Client: The target is 2-(R)-hydroxypropyl-CoM dehydrogenase from Methylobrevis pamukkalensis.
Target sequence: MAPVGETDDALWEKVLAVNLTGPFRVTRAALPAMLARGGGIFVNTCSIASFLGGRAGFAYTATKHGILGLTRAVAAEYGDRGIRCNGIAPGSVKTGIAQDMTISEAGWALRTKGLATRPPQATGADIAPTAVFLASDAAAYINGTCLVADAGWTAY
Starting minibinder: MDFDNIDFDSIEEEIPDDGFPFPIFTDDYDVLSLIVRRDENGDKYVHRYIQLPDGELELRRYRLER

The predicted pose of the binder on its target:
Amino acid sequence: MAPVGETDDALWEKVLAVNLTGPFRVTRAALPAMLARGGGIFVNTCSIASFLGGRAGFAYTATKHGILGLTRAVAAEYGDRGIRCNGIAPGSVKTGIAQDMTISEAGWALRTKGLATRPPQATGADIAPTAVFLASDAAAYINGTCLVADAGWTAY
Amino acid sequence: MDFDNIDFDSIEEEIPDDGFPFPIFTDDYDVLSLIVRRDENGDKYVHRYIQLPDGELELRRYRLER
Repeated sequence: MAPVGETDDALWEKVLAVNLTGPFRVTRAALPAMLARGGGIFVNTCSIASFLGGRAGFAYTATKHGILGLTRAVAAEYGDRGIRCNGIAPGSVKTGIAQDMTISEAGWALRTKGLATRPPQATGADIAPTAVFLASDAAAYINGTCLVADAGWTAY
Repeated sequence: MDFDNIDFDSIEEEIPDDGFPFPIFTDDYDVLSLIVRRDENGDKYVHRYIQLPDGELELRRYRLER
């Protein structure tokens, strides 16, 4: 949850590699066969941090804006060739991945503003039906969008 | 992972436990992206690009329409 002034290069590079570069490379690798085989579907994990600056650390926020951009670009570039590419923007989701994070006083102050109105954390089971919908034929007319799934946290 | 040499069609197929095809977030890993595509035989698969608890990145897949 480090602000930009406390984001060292190692943290930046790690978050970029996982959240942005990896999905870009997997997307690029998947496309040729999908196009040759009449299309396919991407559902990318974005975040409410794809739209807002006050819900996560600096590096994470930047990469989640980047994944939103990737989602839109792929939909625009390949939508007429059978590709659908959409995102899900979860709010606060409980994860089993343990992370030991040192958070500065400035990082805590900013995060606390959002915490006052945060709904109970979701599980993966709360988010998964949205992903299944976006991956299904029921979403055939949906392309290049990102569905916020945050229990109303960012509706106001 | 060697992103330049991904063979999507050779990834060993998973069998989901309770018939639910996949969660986006689980106790075991984070899902970064889902890719729904057909293999060389025309069978439809969901590929999950995931981050494991140790930080490693993997692709896994399972078949749709059983």

Consultant: Every structure and binding change here is a computational prediction, not a measurement.

Client: Do the binder swaps Phe20His, Phe25Ile and Leu52Tyr reduce binding?

Consultant: No, predicted binding holds, so the start remains the working design. In a binder loop, His20 loses phenylalanine's contact with target Ala128. The smaller Ile25 gives up target Thr45, Pro90 and Ile127 but keeps Val93 and a backbone hydrogen bond to Gly124. Position 52, in the second strand, stays peripheral. Neither ring looks essential.

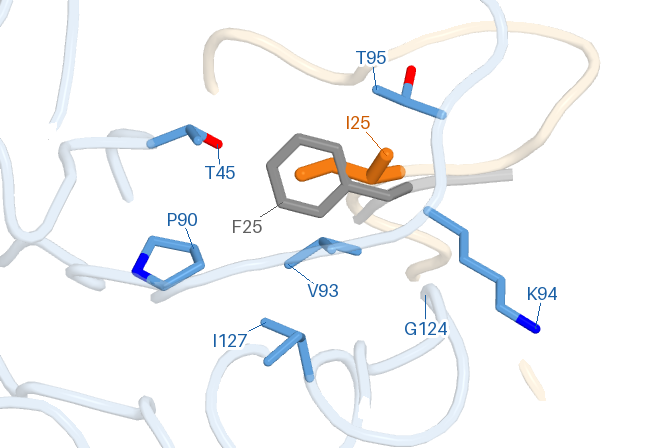
Phe25Ile near target Thr45, Val93 and Gly124, with the old side chain gray, the new one orange and target residues blue. These views use one predicted model apiece and draw its polar contacts as dashes; a bond that most other predictions lack is treated as absent in the text.

Client: If a design with Ser33Tyr and Arg38Asp were built, would it beat the working design?

Consultant: Probably not; it is predicted to fall far short, with no reliable placement on the target. Both sit in the binder's first strand, which pairs with a target strand. Ser33 hydrogen-bonds to target Asn44, and Arg38 makes a backbone hydrogen bond with target Arg37. Tyrosine may be too bulky, though the charge reversal could also matter.

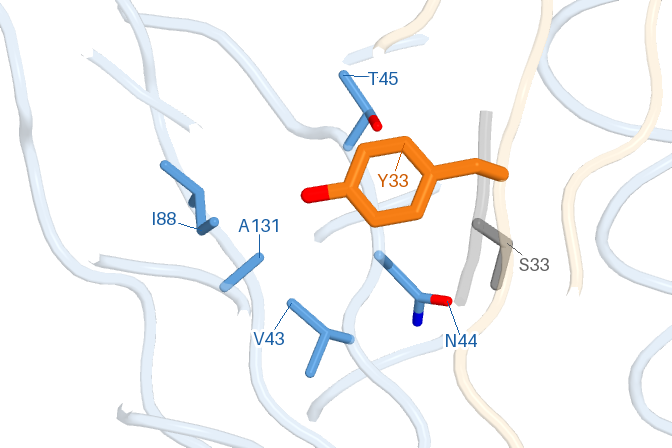
Ser33Tyr with target Val43, Asn44 and Thr45.

Client: What do Asp4Glu, Phe25Trp and Asp30Pro do to affinity?

Consultant: They reduce it in the model. Trp25 shifts from target Pro90 and Val93 toward Ala128 and Ala131, losing the backbone bond to Gly124. Pro30, in the first strand, cannot make aspartate's hydrogen bond to target Thr95. Either loss could contribute; loop position 4 stays marginal.

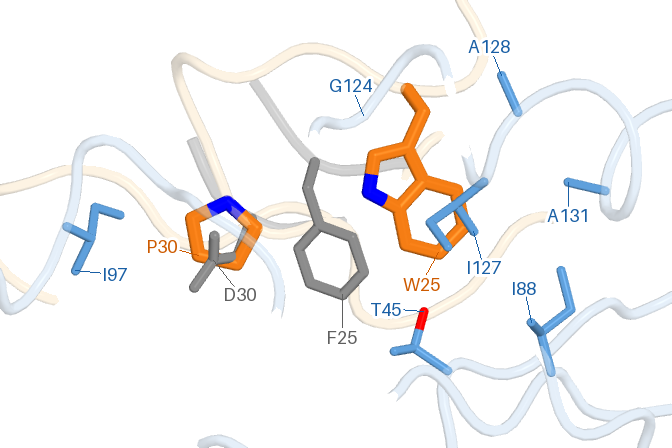
Phe25Trp and Asp30Pro near target Ile97, Gly124 and Ala128, with the old binder laid onto the new pose.

Client: Would Phe3Leu, Phe20Ile and Ile35Tyr be preferred for engaging the target?

Consultant: No, the working design is predicted to bind better. Near the binder's N-terminus, Leu3 no longer reaches target Gly22, while Ile20 only grazes target Ala128. In the first strand, Tyr35 keeps target Phe42 but trades Met34 for Val26. Poorer hydrophobic fit is a plausible cause.

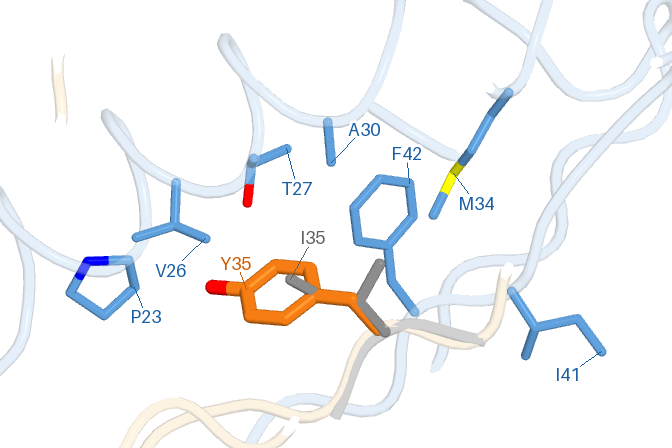
Ile35Tyr with target Val26, Met34 and Phe42.

Client: Do Leu32Gln and Glu40Asp weaken binding?

Consultant: No, computed binding is about level, and the working design stays. Polar Gln32, in the first strand, loses leucine's contact with target Val18 but keeps the backbone bond to Thr45. Loop residue Asp40 gains a salt bridge with target Arg37, which might compensate.

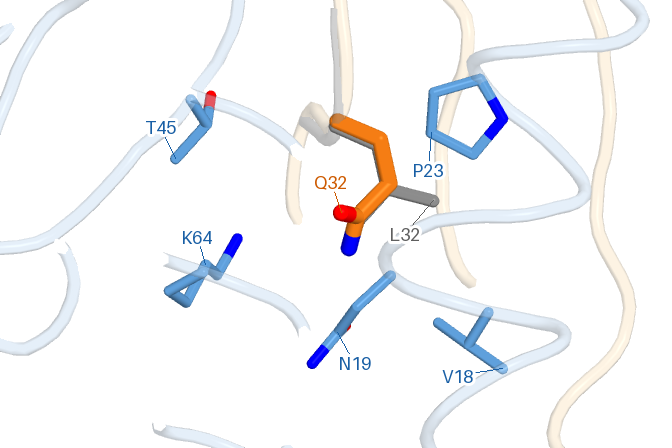
Leu32Gln with target Val18, Asn19 and Thr45.

Client: Would a design with Phe20Val and Asp27Gln come out ahead?

Consultant: Probably not; they are predicted to be even. Val20 loses touch with target Ala128, and loop position 27 only skims target Gly96 and Ile97, charged or neutral. Neither side chain seems to contribute much.

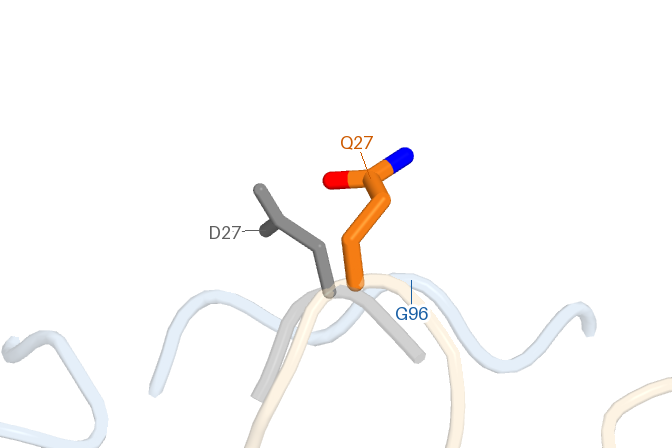
Asp27Gln beside target Gly96.

Client: How does affinity respond to Phe20Tyr and Phe25Leu?

Consultant: The model leaves it about unchanged. Tyr20 merely brushes the target. Leu25 keeps target Pro90, Val93 and the Gly124 backbone bond, but loses Thr45 and Ile127. Again, a smaller hydrophobic residue seems adequate there.

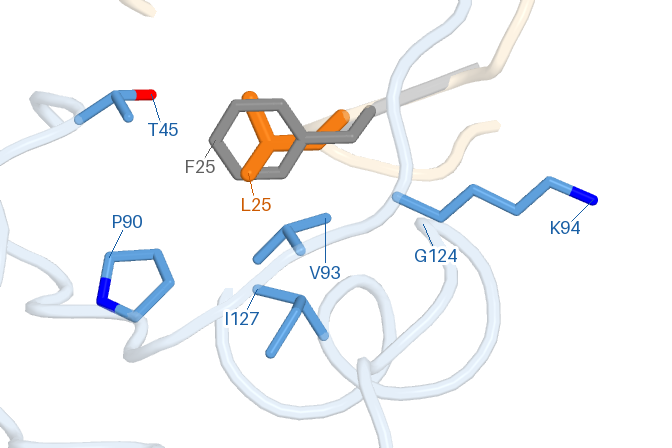
Phe25Leu with target Pro90, Val93 and Gly124.

Client: Is a design with Thr26Leu, Leu32Asp and Glu40Asp preferable?

Consultant: No, the working design is far better in the predictions, and this one has no dependable bound structure. Asp40 was tolerated earlier, and loop residue Thr26 hardly meets target Thr95. That makes Asp32 the likeliest suspect: a charge beside hydrophobic target Val18 may cost more than neutral glutamine did.

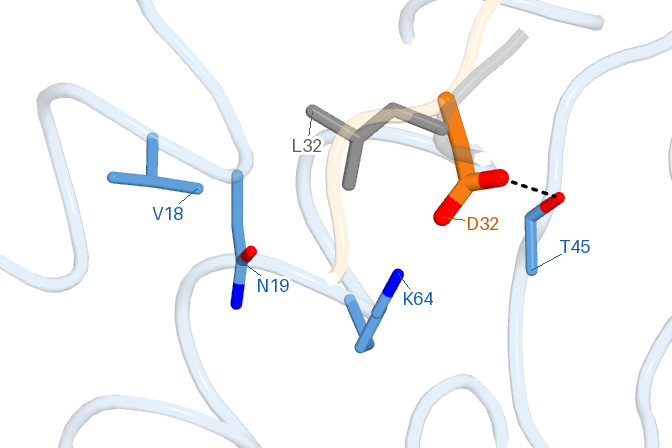
Leu32Asp with target Val18, Thr45 and Lys64.

Client: Do Leu32Ala, Ile35Ala and Leu52Lys lower binding?

Consultant: Yes, they are predicted to. Ala32 keeps its backbone pairing but loses target Val18, and Ala35 keeps target Phe42 but loses Met34. Lys52 stays peripheral. Binder Asp9 also loses its salt bridge with target Arg37. The alanines probably leave hydrophobic surface poorly covered.

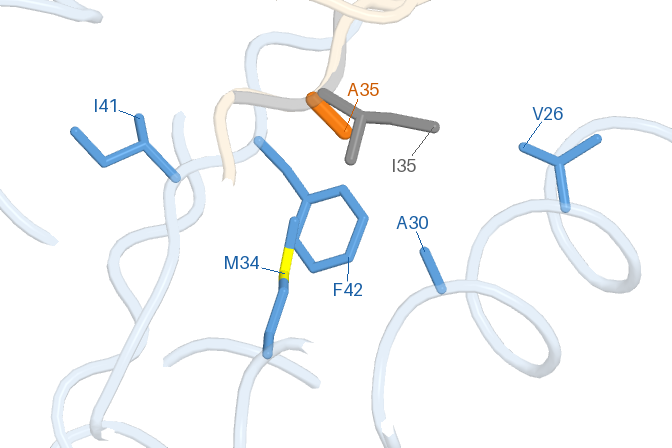
Ile35Ala with target Met34, Ile41 and Phe42.

Client: Assuming Phe22His, Pro23Arg and Leu59Met were made, would they beat the working design?

Consultant: Probably not; the model has them even. In the binder's loop, His22 loses the hydrophobic contact with target Val132, and Arg23 finds no lasting partner. Met59, in the third strand, settles against target Val26, perhaps offsetting the loss.

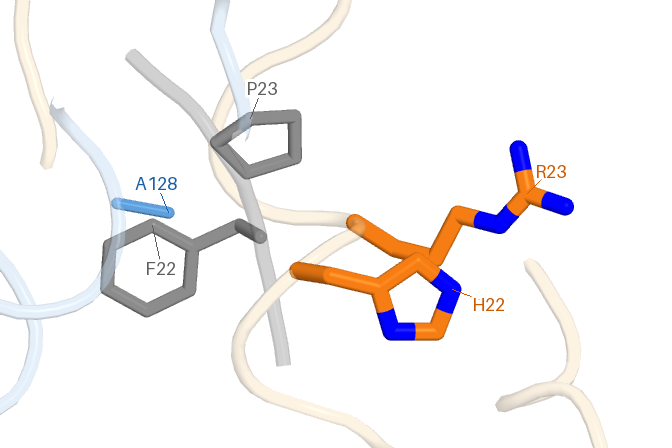
Phe22His and Pro23Arg near target Ala128, with the old binder laid onto the new pose.

Client: What happens to affinity with Phe25Thr and Ile35Trp?

Consultant: Predicted affinity falls. Thr25 loses both phenylalanine's packing and the backbone bond to target Gly124. Trp35 adds target Val26 and Ala30, but its binder neighbors suffer: Val36 loses side-chain contact with target Ile41, and Arg38 its bond with target Arg37. The large ring may disturb the strand's seating.

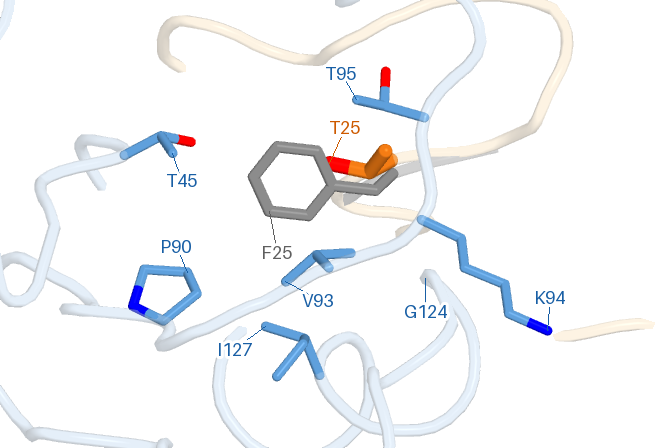
Phe25Thr with target Val93, Thr95 and Gly124.

Client: Would Phe8Ile, Asp27Glu and Tyr49Pro engage the target better?

Consultant: No, the predictions prefer the working design. Both rings rest on one target helix. Loop residue Ile8 keeps only target Ala30, losing Val26 and Ala29, while Pro49 keeps only Val26, losing Gly22 and Pro23. Proline also lacks the backbone NH that the second strand would normally use. Position 27 remains marginal.

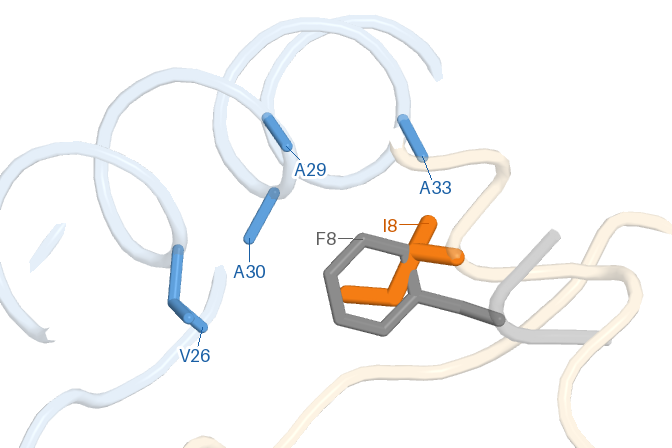
Phe8Ile with target Val26, Ala29 and Ala30.

Client: Do Phe8Met, Phe22Tyr and Pro23Ile reduce binding?

Consultant: Yes, sharply in the model, which cannot place this binder with confidence. The swaps alter the rings that met target Val26, Ala29, Ala30 and Val132, and remove a proline that may shape the loop. The contacts cannot say which matters.

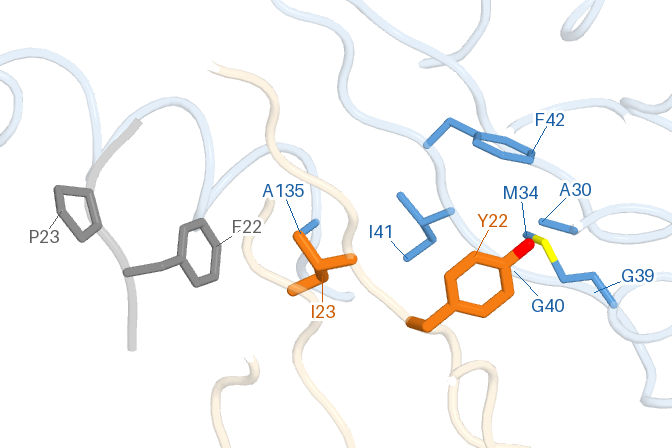
Phe22Tyr and Pro23Ile with target Ile41, Phe42 and Ala135, the variant laid onto the earlier design's pose.

Client: Would a design carrying Glu14Lys, Phe25Gly and Tyr49Phe outdo the working design?

Consultant: Most likely, yes; it is predicted to bind better and becomes the working design. Loop position 14 has no stable contact either way. Phe49 covers target Gly22, Pro23 and Val26 as tyrosine did, without a polar hydroxyl. Gly25 gives up the ring's packing and the bond to target Gly124, while binder Phe22 gains target Ala135. Glycine may let the loop resettle, but the contacts don't clearly explain the gain.

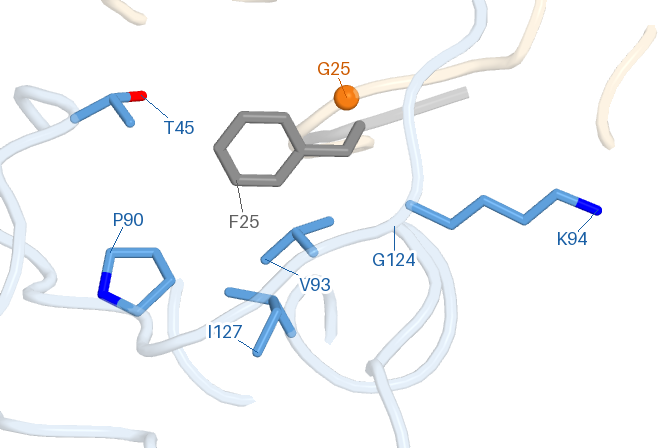
Phe25Gly with target Pro90, Val93 and Gly124.

Client: What do Asp39Lys and Leu59Ile do to affinity?

Consultant: They lower the computed affinity, even though Ile59 sits closer against target Val26. Asp39, in the first strand, lay near target Arg37, whereas Lys39 makes no lasting contact. Repulsion between positive charges is a possible cause.

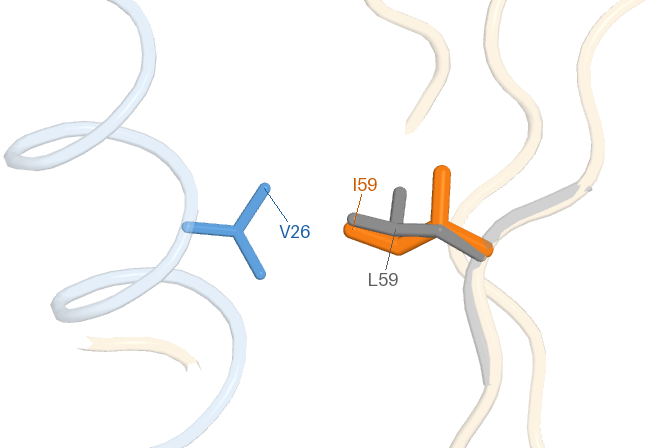
Leu59Ile beside target Val26.

Client: Would Leu32Gln, Leu34Ile and Phe49Tyr be preferred?

Consultant: No, the working design is predicted to bind far better. In the first strand, Gln32 and Ile34 keep their backbone bonds to target Thr45 and Val43, but lose side-chain packing against Val18 and Val43. Tyr49 restores the hydroxyl with the same contacts. Gln32 was tolerated before, so the combination may matter; the size of the drop is unexplained.

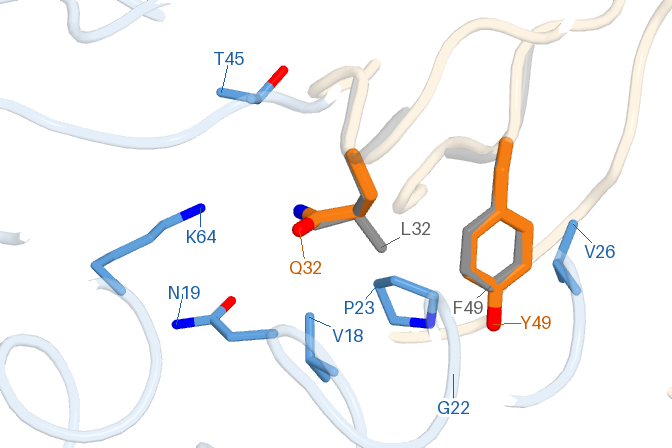
Leu32Gln and Phe49Tyr with target Val18, Gly22, Pro23 and Val26.

Client: Do Pro23Ser, Leu34Ile and Gln51Leu weaken binding?

Consultant: No, they increase predicted binding, and all three join the working design. Leu51, in the second strand, keeps target Val18 and adds Ile97, both good partners for a nonpolar side chain. Ser23 lies lightly along target Gly124, Ala125 and Ala128, while binder Ile24 gains target Pro90 and Gly124. Ile34 again keeps only its backbone bond, so it seems unlikely to explain the previous drop alone.

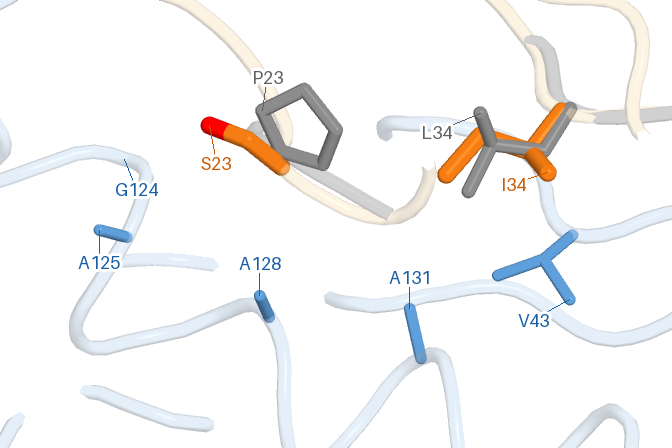
Leu34Ile and Pro23Ser with target Val43, Gly124, Ala125 and Ala128.

Client: If Ser33Thr and Arg37Ala were built in, would the result be stronger?

Consultant: Probably not; it falls far short in the model. Thr33 keeps the hydrogen bond to target Asn44. In the same strand, Ala37 removes a positive charge near target Arg37, which ought to help, but largely loses target Met34. The arginine's long hydrocarbon stem may matter more than its charge.

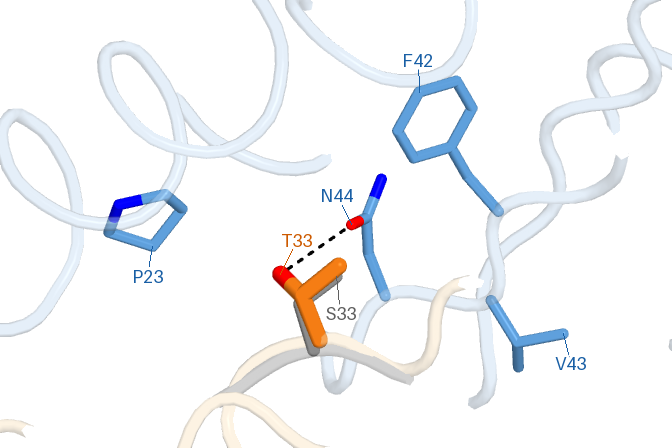
Ser33Thr with target Phe42, Val43 and Asn44.

Client: And what do Met1Leu and Ser33Thr do to affinity?

Consultant: They raise predicted affinity, and both are kept. Terminal position 1 has no steady contact before or after. Thr33 now packs against target Asn44 as well as hydrogen-bonding to it, and its branched side chain suits a strand. Binder Ser23 also gains hydrogen bonds to the backbone of target Gly124 and Ala125. Since threonine is acceptable here, Arg37Ala probably drove the preceding loss.

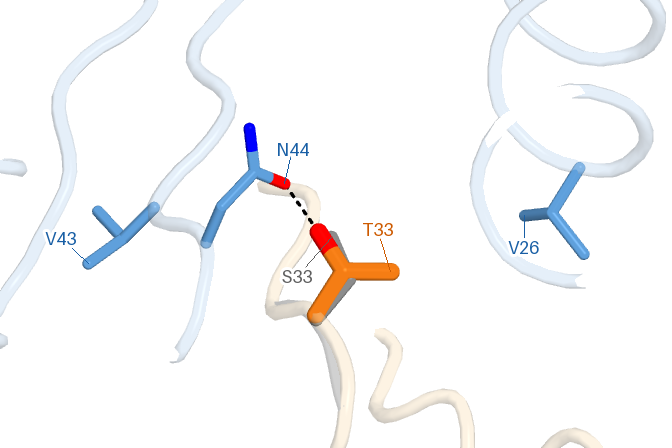
Ser33Thr with target Val26, Val43 and Asn44.

Client: Which design is best overall?

Consultant: That last one, predicted to bind far better than the start, with a confidently modelled interface. It carries Met1Leu, Glu14Lys, Pro23Ser, Phe25Gly, Ser33Thr, Leu34Ile, Tyr49Phe and Gln51Leu.
Final sequence: LDFDNIDFDSIEEKIPDDGFPFSIGTDDYDVLTIIVRRDENGDKYVHRFILLPDGELELRRYRLER

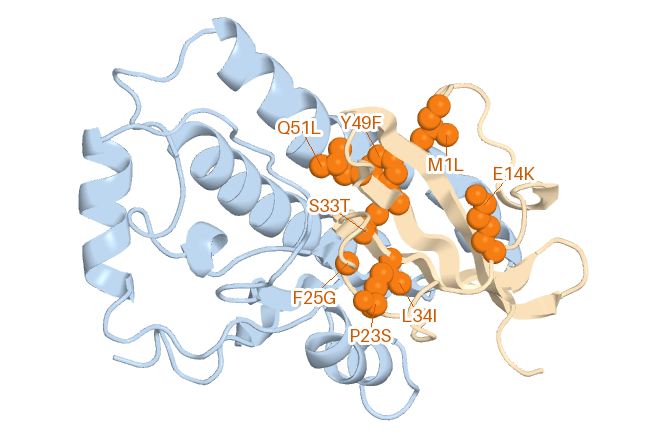
The final complex, with the target pale blue, the binder pale orange and side chains that differ from the start as orange spheres.

Client: So what does this target want from a binder?

Consultant: The predictions favor a strand, binder positions 31 to 36, paired through its backbone with target Ile41 to Thr45. In and beside it, they favor Asp30 bonding to target Thr95, leucine at 32 against Val18, a small hydroxyl side chain at 33 for Asn44, isoleucine at 35 against Met34 and Phe42, and arginine at 37 against Met34.

Around that strand they favor hydrophobic cover: phenylalanines at binder 3, 8 and 49 on the target helix around Val26, Phe22 near target Val132, and Leu51 between target Val18 and Ile97. Binder Asp9 adds a salt bridge with target Arg37. In the loop, Ser23 bonds to the target's backbone and Ile24 meets target Pro90 and Ile127, while position 25 needs no side chain and 20 is forgiving.

Designs fare worse in the model with a bulky ring at binder 33 or 35, alanine at 35 or 37, aspartate at 32, lysine at 39, proline at 30 or 49, or the ring removed at 3 or 8. Those swaps all came with others, so each is a caution rather than a rule.